Researcher: What stands out on this target, a cyclase from Actinomycetota, is an arginine on a helix, with greasy neighbours on either side. The binder is a nanobody, and its residues are numbered straight along the chain.
Target sequence: MTDHASQRVLIEASPEECFQTVIDVESYPDWIDDIKEAKIVAFDDDGRAGDAIFRSAAMGRSSTYTLRYSYGSNPLRVAWRLLEGDIMRRMDGEYEFSEVEGQPGVSQVHYHLEVDLLVRLPSFVKRRVEAKIVHSAVEDLKSRIESASRSSEGSESQPPLMT
Starting binder sequence: EVQLQASGGGLVQPGGSLRLSCAASGIILSLYVVSWYRQAPGKQREVVATILPGGEAFYQDSVEGRFTISRDMAKNTVYLQMNSLKPEDTAVYFCNAQTFDRDYREYWGQGTQVTVSS

Computed backbone of the complex, before any changes:
Amino acid sequence: MTDHASQRVLIEASPEECFQTVIDVESYPDWIDDIKEAKIVAFDDDGRAGDAIFRSAAMGRSSTYTLRYSYGSNPLRVAWRLLEGDIMRRMDGEYEFSEVEGQPGVSQVHYHLEVDLLVRLPSFVKRRVEAKIVHSAVEDLKSRIESASRSSEGSESQPPLMT
Amino acid sequence: EVQLQASGGGLVQPGGSLRLSCAASGIILSLYVVSWYRQAPGKQREVVATILPGGEAFYQDSVEGRFTISRDMAKNTVYLQMNSLKPEDTAVYFCNAQTFDRDYREYWGQGTQVTVSS
């Protein structure tokens, strides 16, 4: 019954940079078109998001949901599970970030998502929607990080310590 | 009362084109998940194309690139443009609208026959 999708992508950034981008959940509306609002409503003991509320507008429907986050190291990992949602029964997932052997500054990012909607869709549509969500998530993350690198390159051309 | 009126079927030669229409009354189709299904003799009914309220369209592999689902909101109508038709596309075609929320409801149109034959 559980629909799921996963994808791996290479991102030209360290695992720590990828991790820091993903845990900055209140910035998601800036770079994820479908997310309109994101608010941390509880923090964990390390000052990271514990619980966050999101409002999204996708597929012609506004949806509000609350996710609970957890974090791991070795490898770096951000995971979440759905606490409540207006049209979702499950929206659990994770990112894992790891170095690529022999390629410093490049990460392999693995994204996994399990979705169970309270709405019914033809099964082939569900699979393709989930795959598109997963694909878009990793594309948006890669674009955000690598776009930030381009902006930093403009600044990096004149770092104060490296004149 | 909700009614879906499917039309546009007919006889066409291989390589030809047809456009199916599904006009609705009693609901606003753009708020629904709208699908075209087909059923060939002796086969199970299968979905061939779906359009979501947000406008995203999805196609069965066998028709992708040949069929296009679209809508005209002013006419409360969803279309299936079928190009490069093959004998394998011969079937009765049905439109379906289903709710995109927790309270599941669905509506079916009458079938319209599509026959692809030389």
The arginine is target Arg128. What holds it in the starting design?

Modeller: Binder Asp61 forms a salt bridge with it, the backbone of binder Tyr59 hydrogen-bonds to it, and binder Phe58 lies against it and against target Phe124, Val125 and Val129. Further along, binder Phe100 in CDR3 covers target Met59, Arg61, Val119 and Leu121. All of this, structures and binding outcomes alike, comes from computation, not from laboratory measurement, so whether any design really binds is unknown.

Researcher: The first candidate joins P53K in CDR2 with Y104R in CDR3. Binder Pro53 touches target Gly60, and binder Tyr104 lies on target Arg120. Is binding to the target diminished in the P53K and Y104R variant?

Modeller: Yes, the predictions have it greatly diminished, so the starting design remains the best design so far. The model finds no placement it trusts, which leaves no new contacts to read. Y104R would bring a positive charge towards target Arg120, a plausible source of repulsion, but the two edits are not separated.

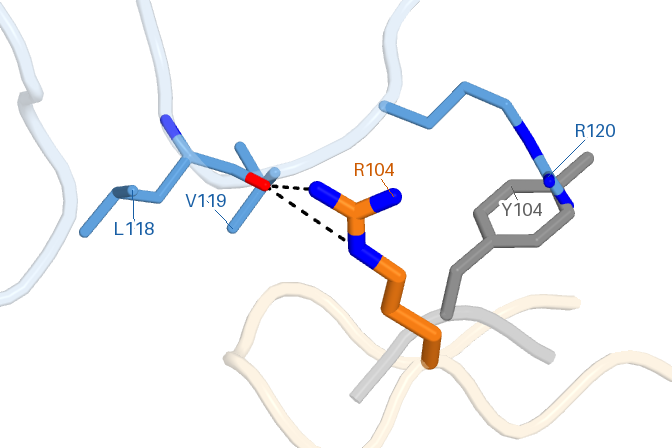
Y104R near target Leu118, Val119 and Arg120, with the old side chain in gray, the new one in orange and the target's residues in blue. Here and below, any dashes link polar atoms that lie close in one sampled model; only those that persist from model to model count as bonds in the text.

Researcher: Next come E56V and F58K, both in CDR2. Binder Glu56 touches target Met59; binder Phe58 covers target Phe124, Val125, Arg128 and Val129. What happens to binding when the binder carries both?

Modeller: Binding probably deteriorates, and by a wide margin; the best design so far is unchanged. Again the model reaches no trustworthy placement. Lysine at 58 would set a positive charge among nonpolar residues and beside target Arg128, which likely hurts, though E56V may contribute too.

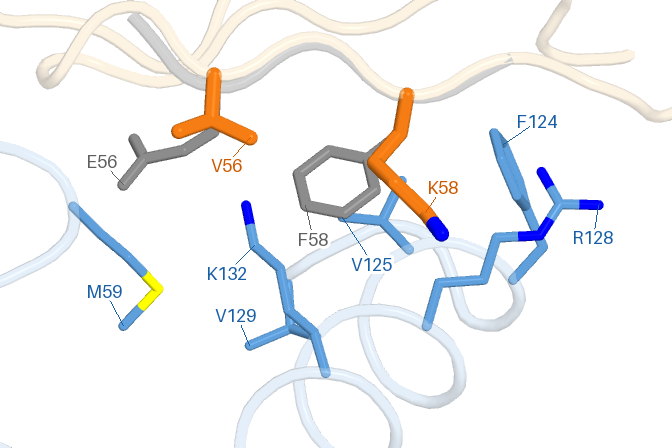
F58K and E56V laid onto the earlier design's pose, with target Met59, Phe124, Val125, Arg128, Val129 and Lys132.

Researcher: The third candidate pairs E56Y with Y59A. Binder Glu56 still sits against target Met59, and binder Tyr59 offers its backbone to target Arg128. Is binding enhanced by this variant?

Modeller: Yes, it is predicted to be enhanced, and both edits are carried forward. Binder Tyr56 now hydrogen-bonds to target Asp34 and lies against target Gly60 and Lys132. Binder Ala59 keeps the backbone hydrogen bond to target Arg128, as a backbone contact can when the side chain shrinks. Elsewhere, binder Glu64 gains a salt bridge with that same arginine, binder Gln60 reaches target Phe124, and the side chain of binder Arg102 bonds to the backbone of target Asp86. Binder Leu52 and Gly54 lose their contacts with target Met59. The pair shares the credit.

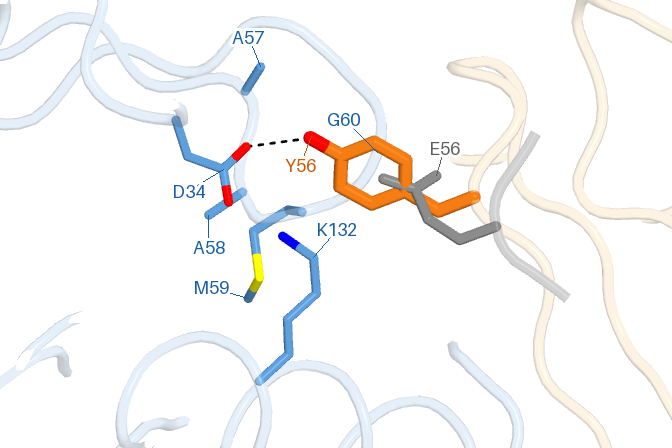
E56Y beside target Asp34, Ala57, Ala58, Met59, Gly60 and Lys132.

Researcher: Now P53T alone. In the best design so far, binder Pro53 only grazes target Gly60. Say P53T is engineered into the binder: gain, loss, or no real change in binding?

Modeller: A gain, by prediction, and P53T joins the best design so far. The side chain of binder Thr53 hydrogen-bonds to the backbone of target Gly60, and binder Val47 picks up target Pro122. The likely reason is polarity: threonine has a hydroxyl to offer where proline has none.

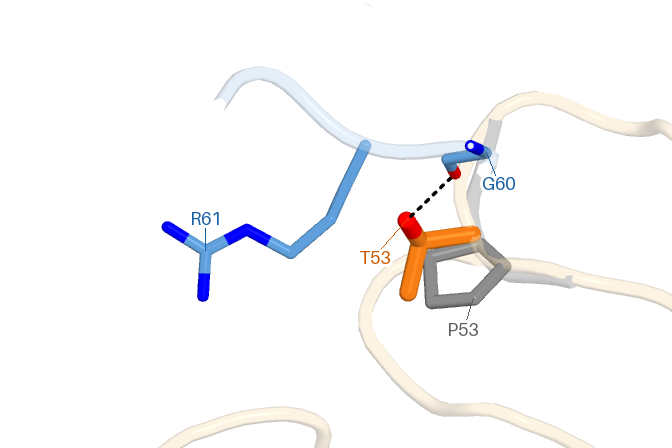
P53T beside target Gly60 and Arg61.

Researcher: Then Y104F, which removes only the hydroxyl from the binder tyrosine lying on target Arg120. Could you give me your verdict: a help, a hindrance, or neither?

Modeller: Neither, really; predicted binding is about the same, and the best design so far keeps Tyr104. Binder Phe104 still lies on target Arg120. That suggests the ring matters here more than the hydroxyl.

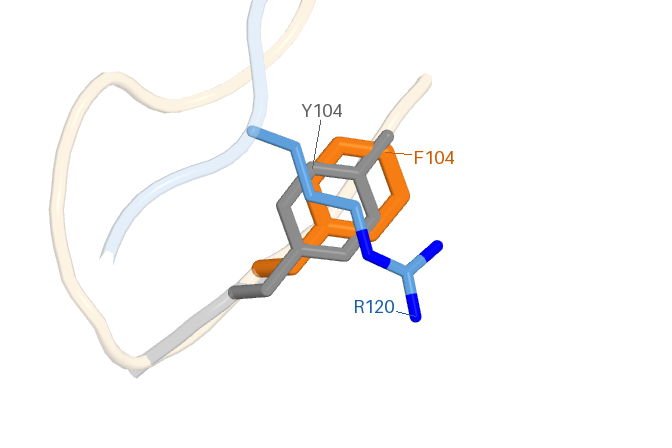
Y104F beside target Arg120.

Researcher: On to binder Phe100, which now touches target Met59, Arg61, Ile87, Val119 and Leu121 and hydrogen-bonds to Arg61 through its backbone. Choose one label for F100S: beneficial, detrimental, or neutral.

Modeller: Detrimental, strongly so in the predictions, and the edit is dropped. Binder Ser100 makes only faint contact with target Arg61, Ile87 and Val119, and the backbone bond is gone. Nearby, binder Leu52 loses target Gly60 and Val125, and binder Tyr56 loses Gly60. Serine is probably too small and too polar to fill this nonpolar spot.

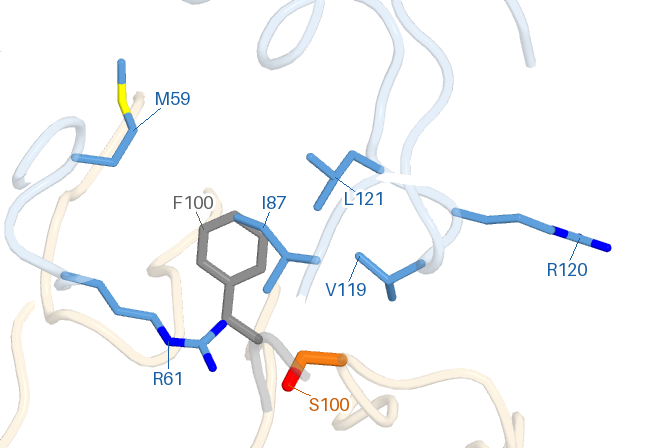
F100S among target Met59, Arg61, Ile87, Val119, Arg120 and Leu121.

Researcher: F100L keeps that position nonpolar, replacing the same phenylalanine with the same contacts. Is binding diminished in the F100L variant?

Modeller: Yes, it is expected to be diminished, though less drastically than with serine, so Phe100 stays. Binder Leu100 holds target Met59, Val119 and Leu121 but loses Arg61, including the backbone bond, and Ile87. Leucine is nonpolar but lacks an aromatic ring, which may be why it covers less. Binder Leu52 again lets go of target Gly60 and Val125, while binder Tyr56 trades Gly60 for Ala58.

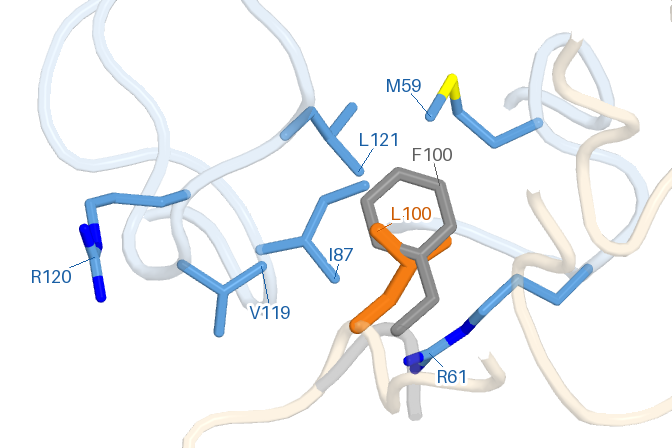
F100L among target Met59, Arg61, Ile87, Val119, Arg120 and Leu121.

Researcher: F100W goes the other way, to a larger aromatic, again in place of Phe100 and its contacts. What happens to binding when the binder carries it?

Modeller: Binding probably deteriorates, plainly though not severely, and the best design so far stands. Binder Trp100 still meets target Met59, Arg61 and Leu121 but loses Ile87, Val119 and the backbone bond to Arg61. Binder Leu52 and Tyr56 now touch target Met59, yet Leu52 gives up Gly60 and Val125, and Gly54 loses its backbone bond to Gly60. Tryptophan is probably too bulky for the space phenylalanine fills.

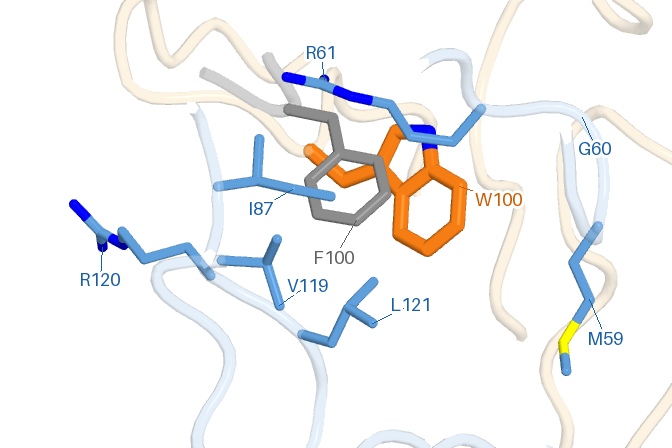
F100W among target Met59, Gly60, Arg61, Ile87, Val119, Arg120 and Leu121.

Researcher: The ninth candidate combines F58V and Y104M. Binder Phe58 covers target Phe124, Val125, Arg128 and Val129, and binder Tyr104 lies on target Arg120. Is binding enhanced by this variant?

Modeller: No, it is predicted to be diminished, and neither edit is kept. Binder Val58 no longer reaches target Val129, and binder Met104 makes only weak contact with target Leu118, Val119 and Arg120. Binder Tyr56 gains Val129 but loses its hydrogen bond to target Asp34 and its contact with Gly60. Both edits replace an aromatic ring with something smaller or floppier, a likely cost, but the shares cannot be told apart.

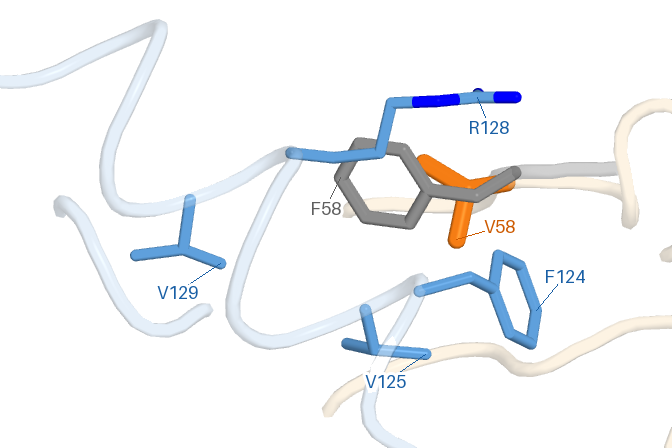
F58V beside target Phe124, Val125, Arg128 and Val129.

Researcher: Next, T50V together with L52R. Binder Thr50 touches target Val125, and binder Leu52 touches target Gly60 and Val125. Say both are engineered in: gain, loss, or no real change?

Modeller: A loss, and a large one by prediction; the best design so far is untouched. The model gives no reliable placement, so the new contacts are unknown. L52R would put a charge where a nonpolar side chain meets target Val125, a likely penalty, but T50V comes along with it and the blame stays shared.

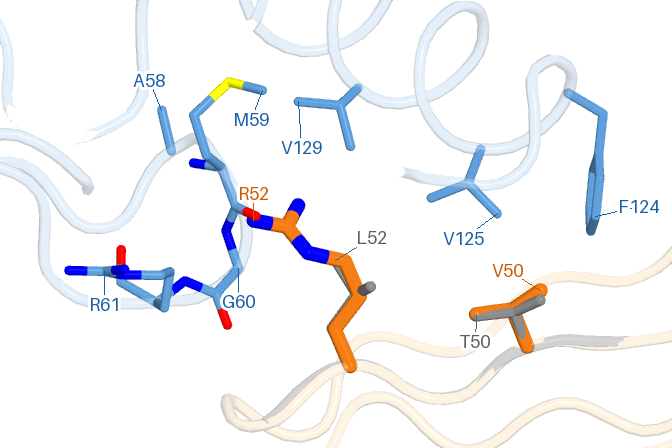
L52R and T50V laid onto the earlier design's pose, with target Ala58, Met59, Gly60, Arg61, Phe124, Val125 and Val129.

Researcher: Back to binder Tyr104 on target Arg120, this time with Y104H alone. What is your verdict: a help, a hindrance, or neither?

Modeller: A hindrance, according to the predictions, so Tyr104 remains. Yet binder His104 appears to gain: its side chain hydrogen-bonds to the backbone of target Leu118, and it touches target Val119 as well as Arg120. The contacts do not explain the loss.

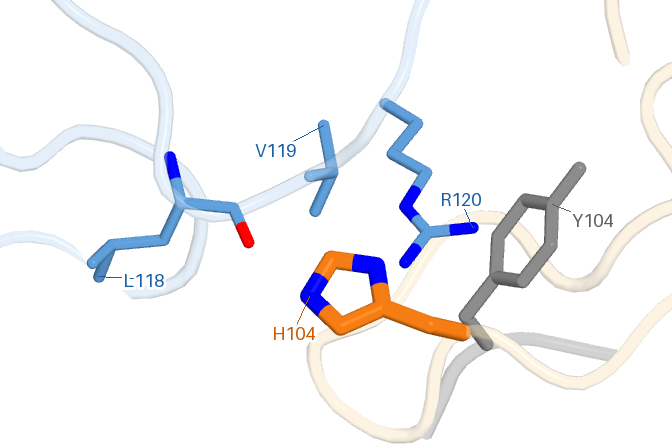
Y104H beside target Leu118, Val119 and Arg120.

Researcher: In CDR1, binder Val33 sits against target Leu121. Choose one label for V33D: beneficial, detrimental, or neutral.

Modeller: Detrimental, with a large predicted loss, and Val33 is retained. Binder Asp33 has only slight contact with target Leu121. Binder Leu52 loses target Gly60 and Val125, and Thr53 loses its bond to the backbone of Gly60, while Tyr56 gains Met59. A negative charge facing a leucine is the probable trouble.

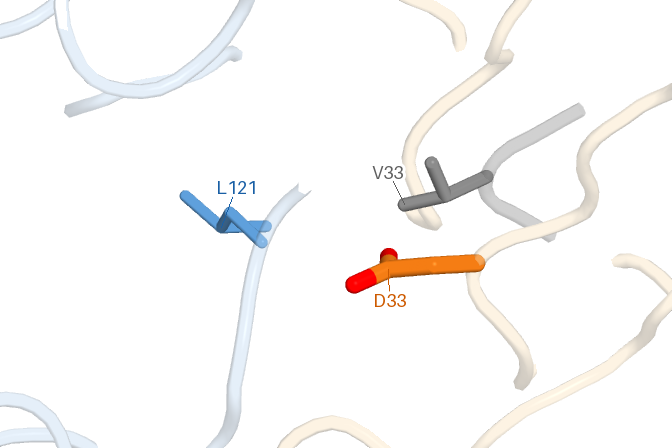
V33D beside target Leu121.

Researcher: V33L changes the same valine, still resting on target Leu121, to a larger nonpolar residue. Is binding diminished in the V33L variant?

Modeller: No, predicted binding is essentially undiminished, but it is no better either, so the best design so far keeps Val33. Binder Leu33 shifts to target Pro122, and binder Val47 loses that proline. One nonpolar contact seems to stand in for another.

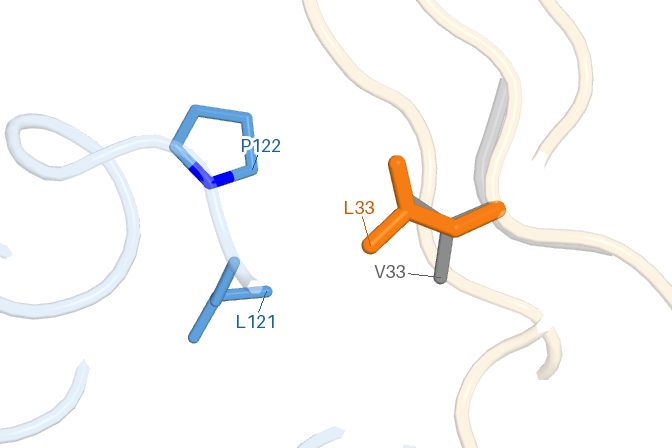
V33L beside target Leu121 and Pro122.

Researcher: T50S takes a single methyl group off binder Thr50, which touches target Val125. What happens to binding when the binder carries T50S?

Modeller: Binding probably deteriorates, by a plain margin, and Thr50 stays. Binder Ser50 only skims target Pro122, Phe124 and Val125. The missing methyl probably costs nonpolar contact.

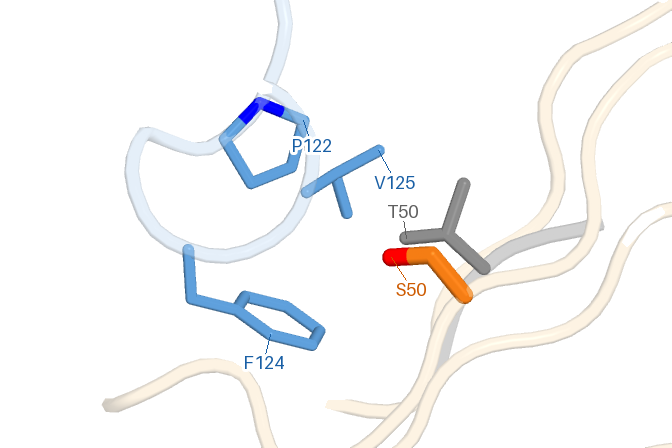
T50S beside target Pro122, Phe124 and Val125.

Researcher: Binder Gly54 has no side chain, and its backbone bonds to the backbone of target Gly60. Is binding enhanced by the G54L variant?

Modeller: Yes, the predictions show it enhanced, and G54L is carried forward. Binder Leu54 keeps the backbone bond and adds contact with target Ala57, Gly60 and Arg61. The side chain of binder Tyr56 also gains a hydrogen bond to the backbone of target Ala57. Added nonpolar surface is the likely benefit.

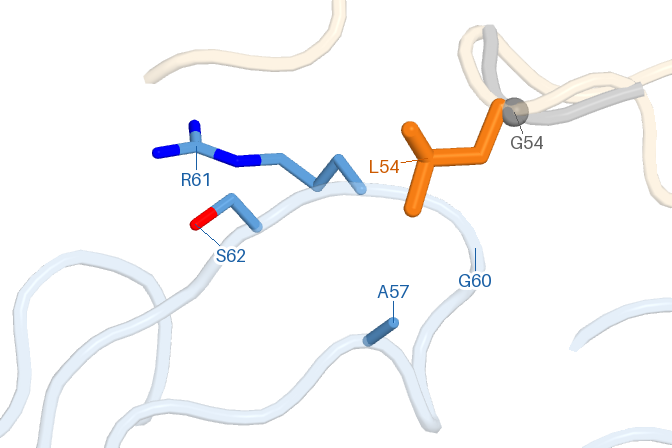
G54L beside target Ala57, Gly60, Arg61 and Ser62.

Researcher: Binder Asp101 in CDR3 has only marginal contact with target Arg61 and Val119. Say D101Y is engineered into the binder: gain, loss, or no real change?

Modeller: A loss, in the predictions, and Asp101 is kept. Binder Tyr101 has the same marginal contact with the same two target residues, so the contacts offer no explanation.

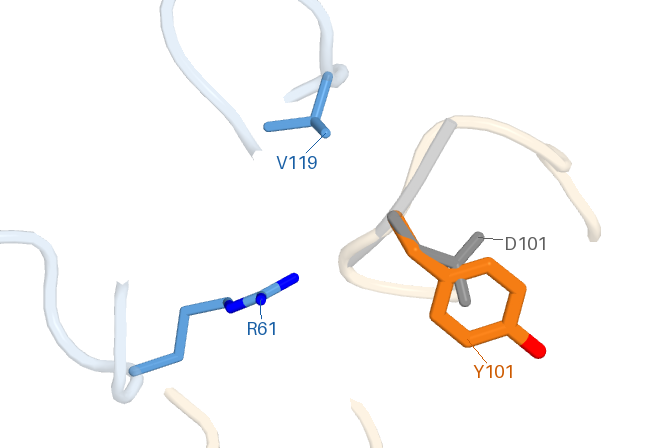
D101Y beside target Arg61 and Val119.

Researcher: The last candidate is F100G. In the best design so far, binder Phe100 touches target Arg61, Val119 and Leu121 and has its backbone bond to Arg61. Your verdict: a help, a hindrance, or neither?

Modeller: A hindrance, and a severe one as modelled, so the edit is rejected. Binder Gly100 keeps the backbone bond to target Arg61 but loses all the side-chain contact. That bond alone seems unable to make up for the missing ring.

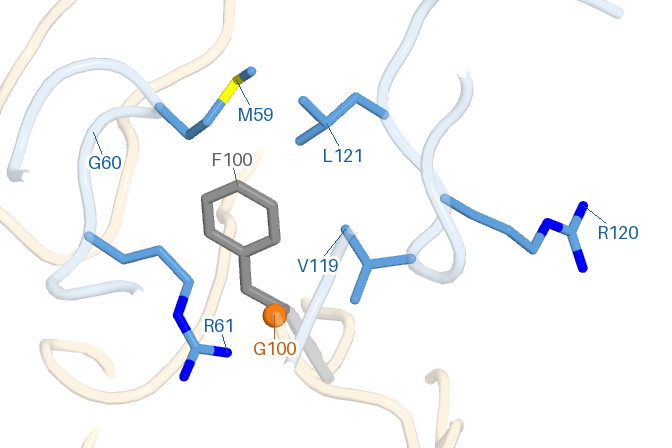
F100G beside target Met59, Gly60, Arg61, Val119, Arg120 and Leu121.

Researcher: Which design is best overall, then?

Modeller: The one carrying P53T, G54L, E56Y and Y59A. It is predicted to bind far better than the starting design, with a confidently modelled interface.
Final binder sequence: EVQLQASGGGLVQPGGSLRLSCAASGIILSLYVVSWYRQAPGKQREVVATILTLGYAFAQDSVEGRFTISRDMAKNTVYLQMNSLKPEDTAVYFCNAQTFDRDYREYWGQGTQVTVSS

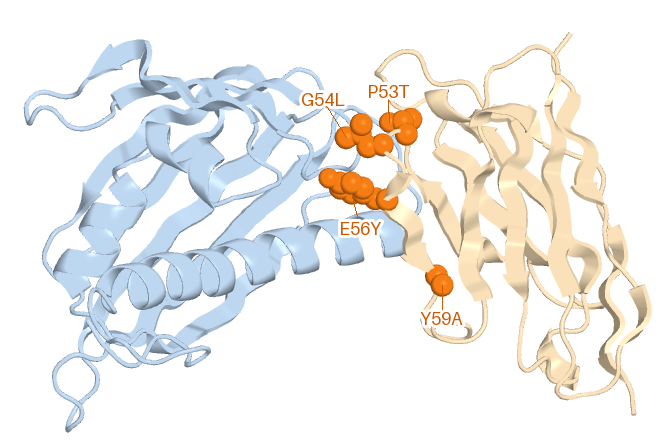
The whole final complex, target in pale blue and binder in pale orange, with the side chains that differ from the start shown as orange spheres.

Researcher: So what does this target want from a binder?

Modeller: The predictions favor phenylalanine at binder position 100, against target Arg61, Val119 and Leu121. Serine, glycine, leucine and tryptophan all fare worse there, so both ring and size seem to count.

In CDR2, they favor threonine at 53, bonding to the backbone of target Gly60, and leucine at 54, covering Ala57, Gly60 and Arg61. Tyrosine at 56 reaches Asp34 and the backbone of Ala57, but its benefit is known only alongside Y59A. Threonine at 50 looks better than serine. Leucine at 52 and phenylalanine at 58 suit the nonpolar ground around Val125, though their replacements are tested only in pairs.

For target Arg128, the final design relies on acidic Asp61 and Glu64 plus the backbone of residue 59; the two acids are never varied. Position 33 accepts valine or leucine, but not aspartate. Position 104 accepts tyrosine or phenylalanine, while histidine does worse for reasons the contacts don't show. Asp101 is also better left alone, again without a visible cause.

What the predictions advise against most clearly is a charge facing target Leu121 or the loss of the ring at 100. Positive charge near Arg120, Val125 or Arg128 also looks risky, but that evidence comes only from paired edits.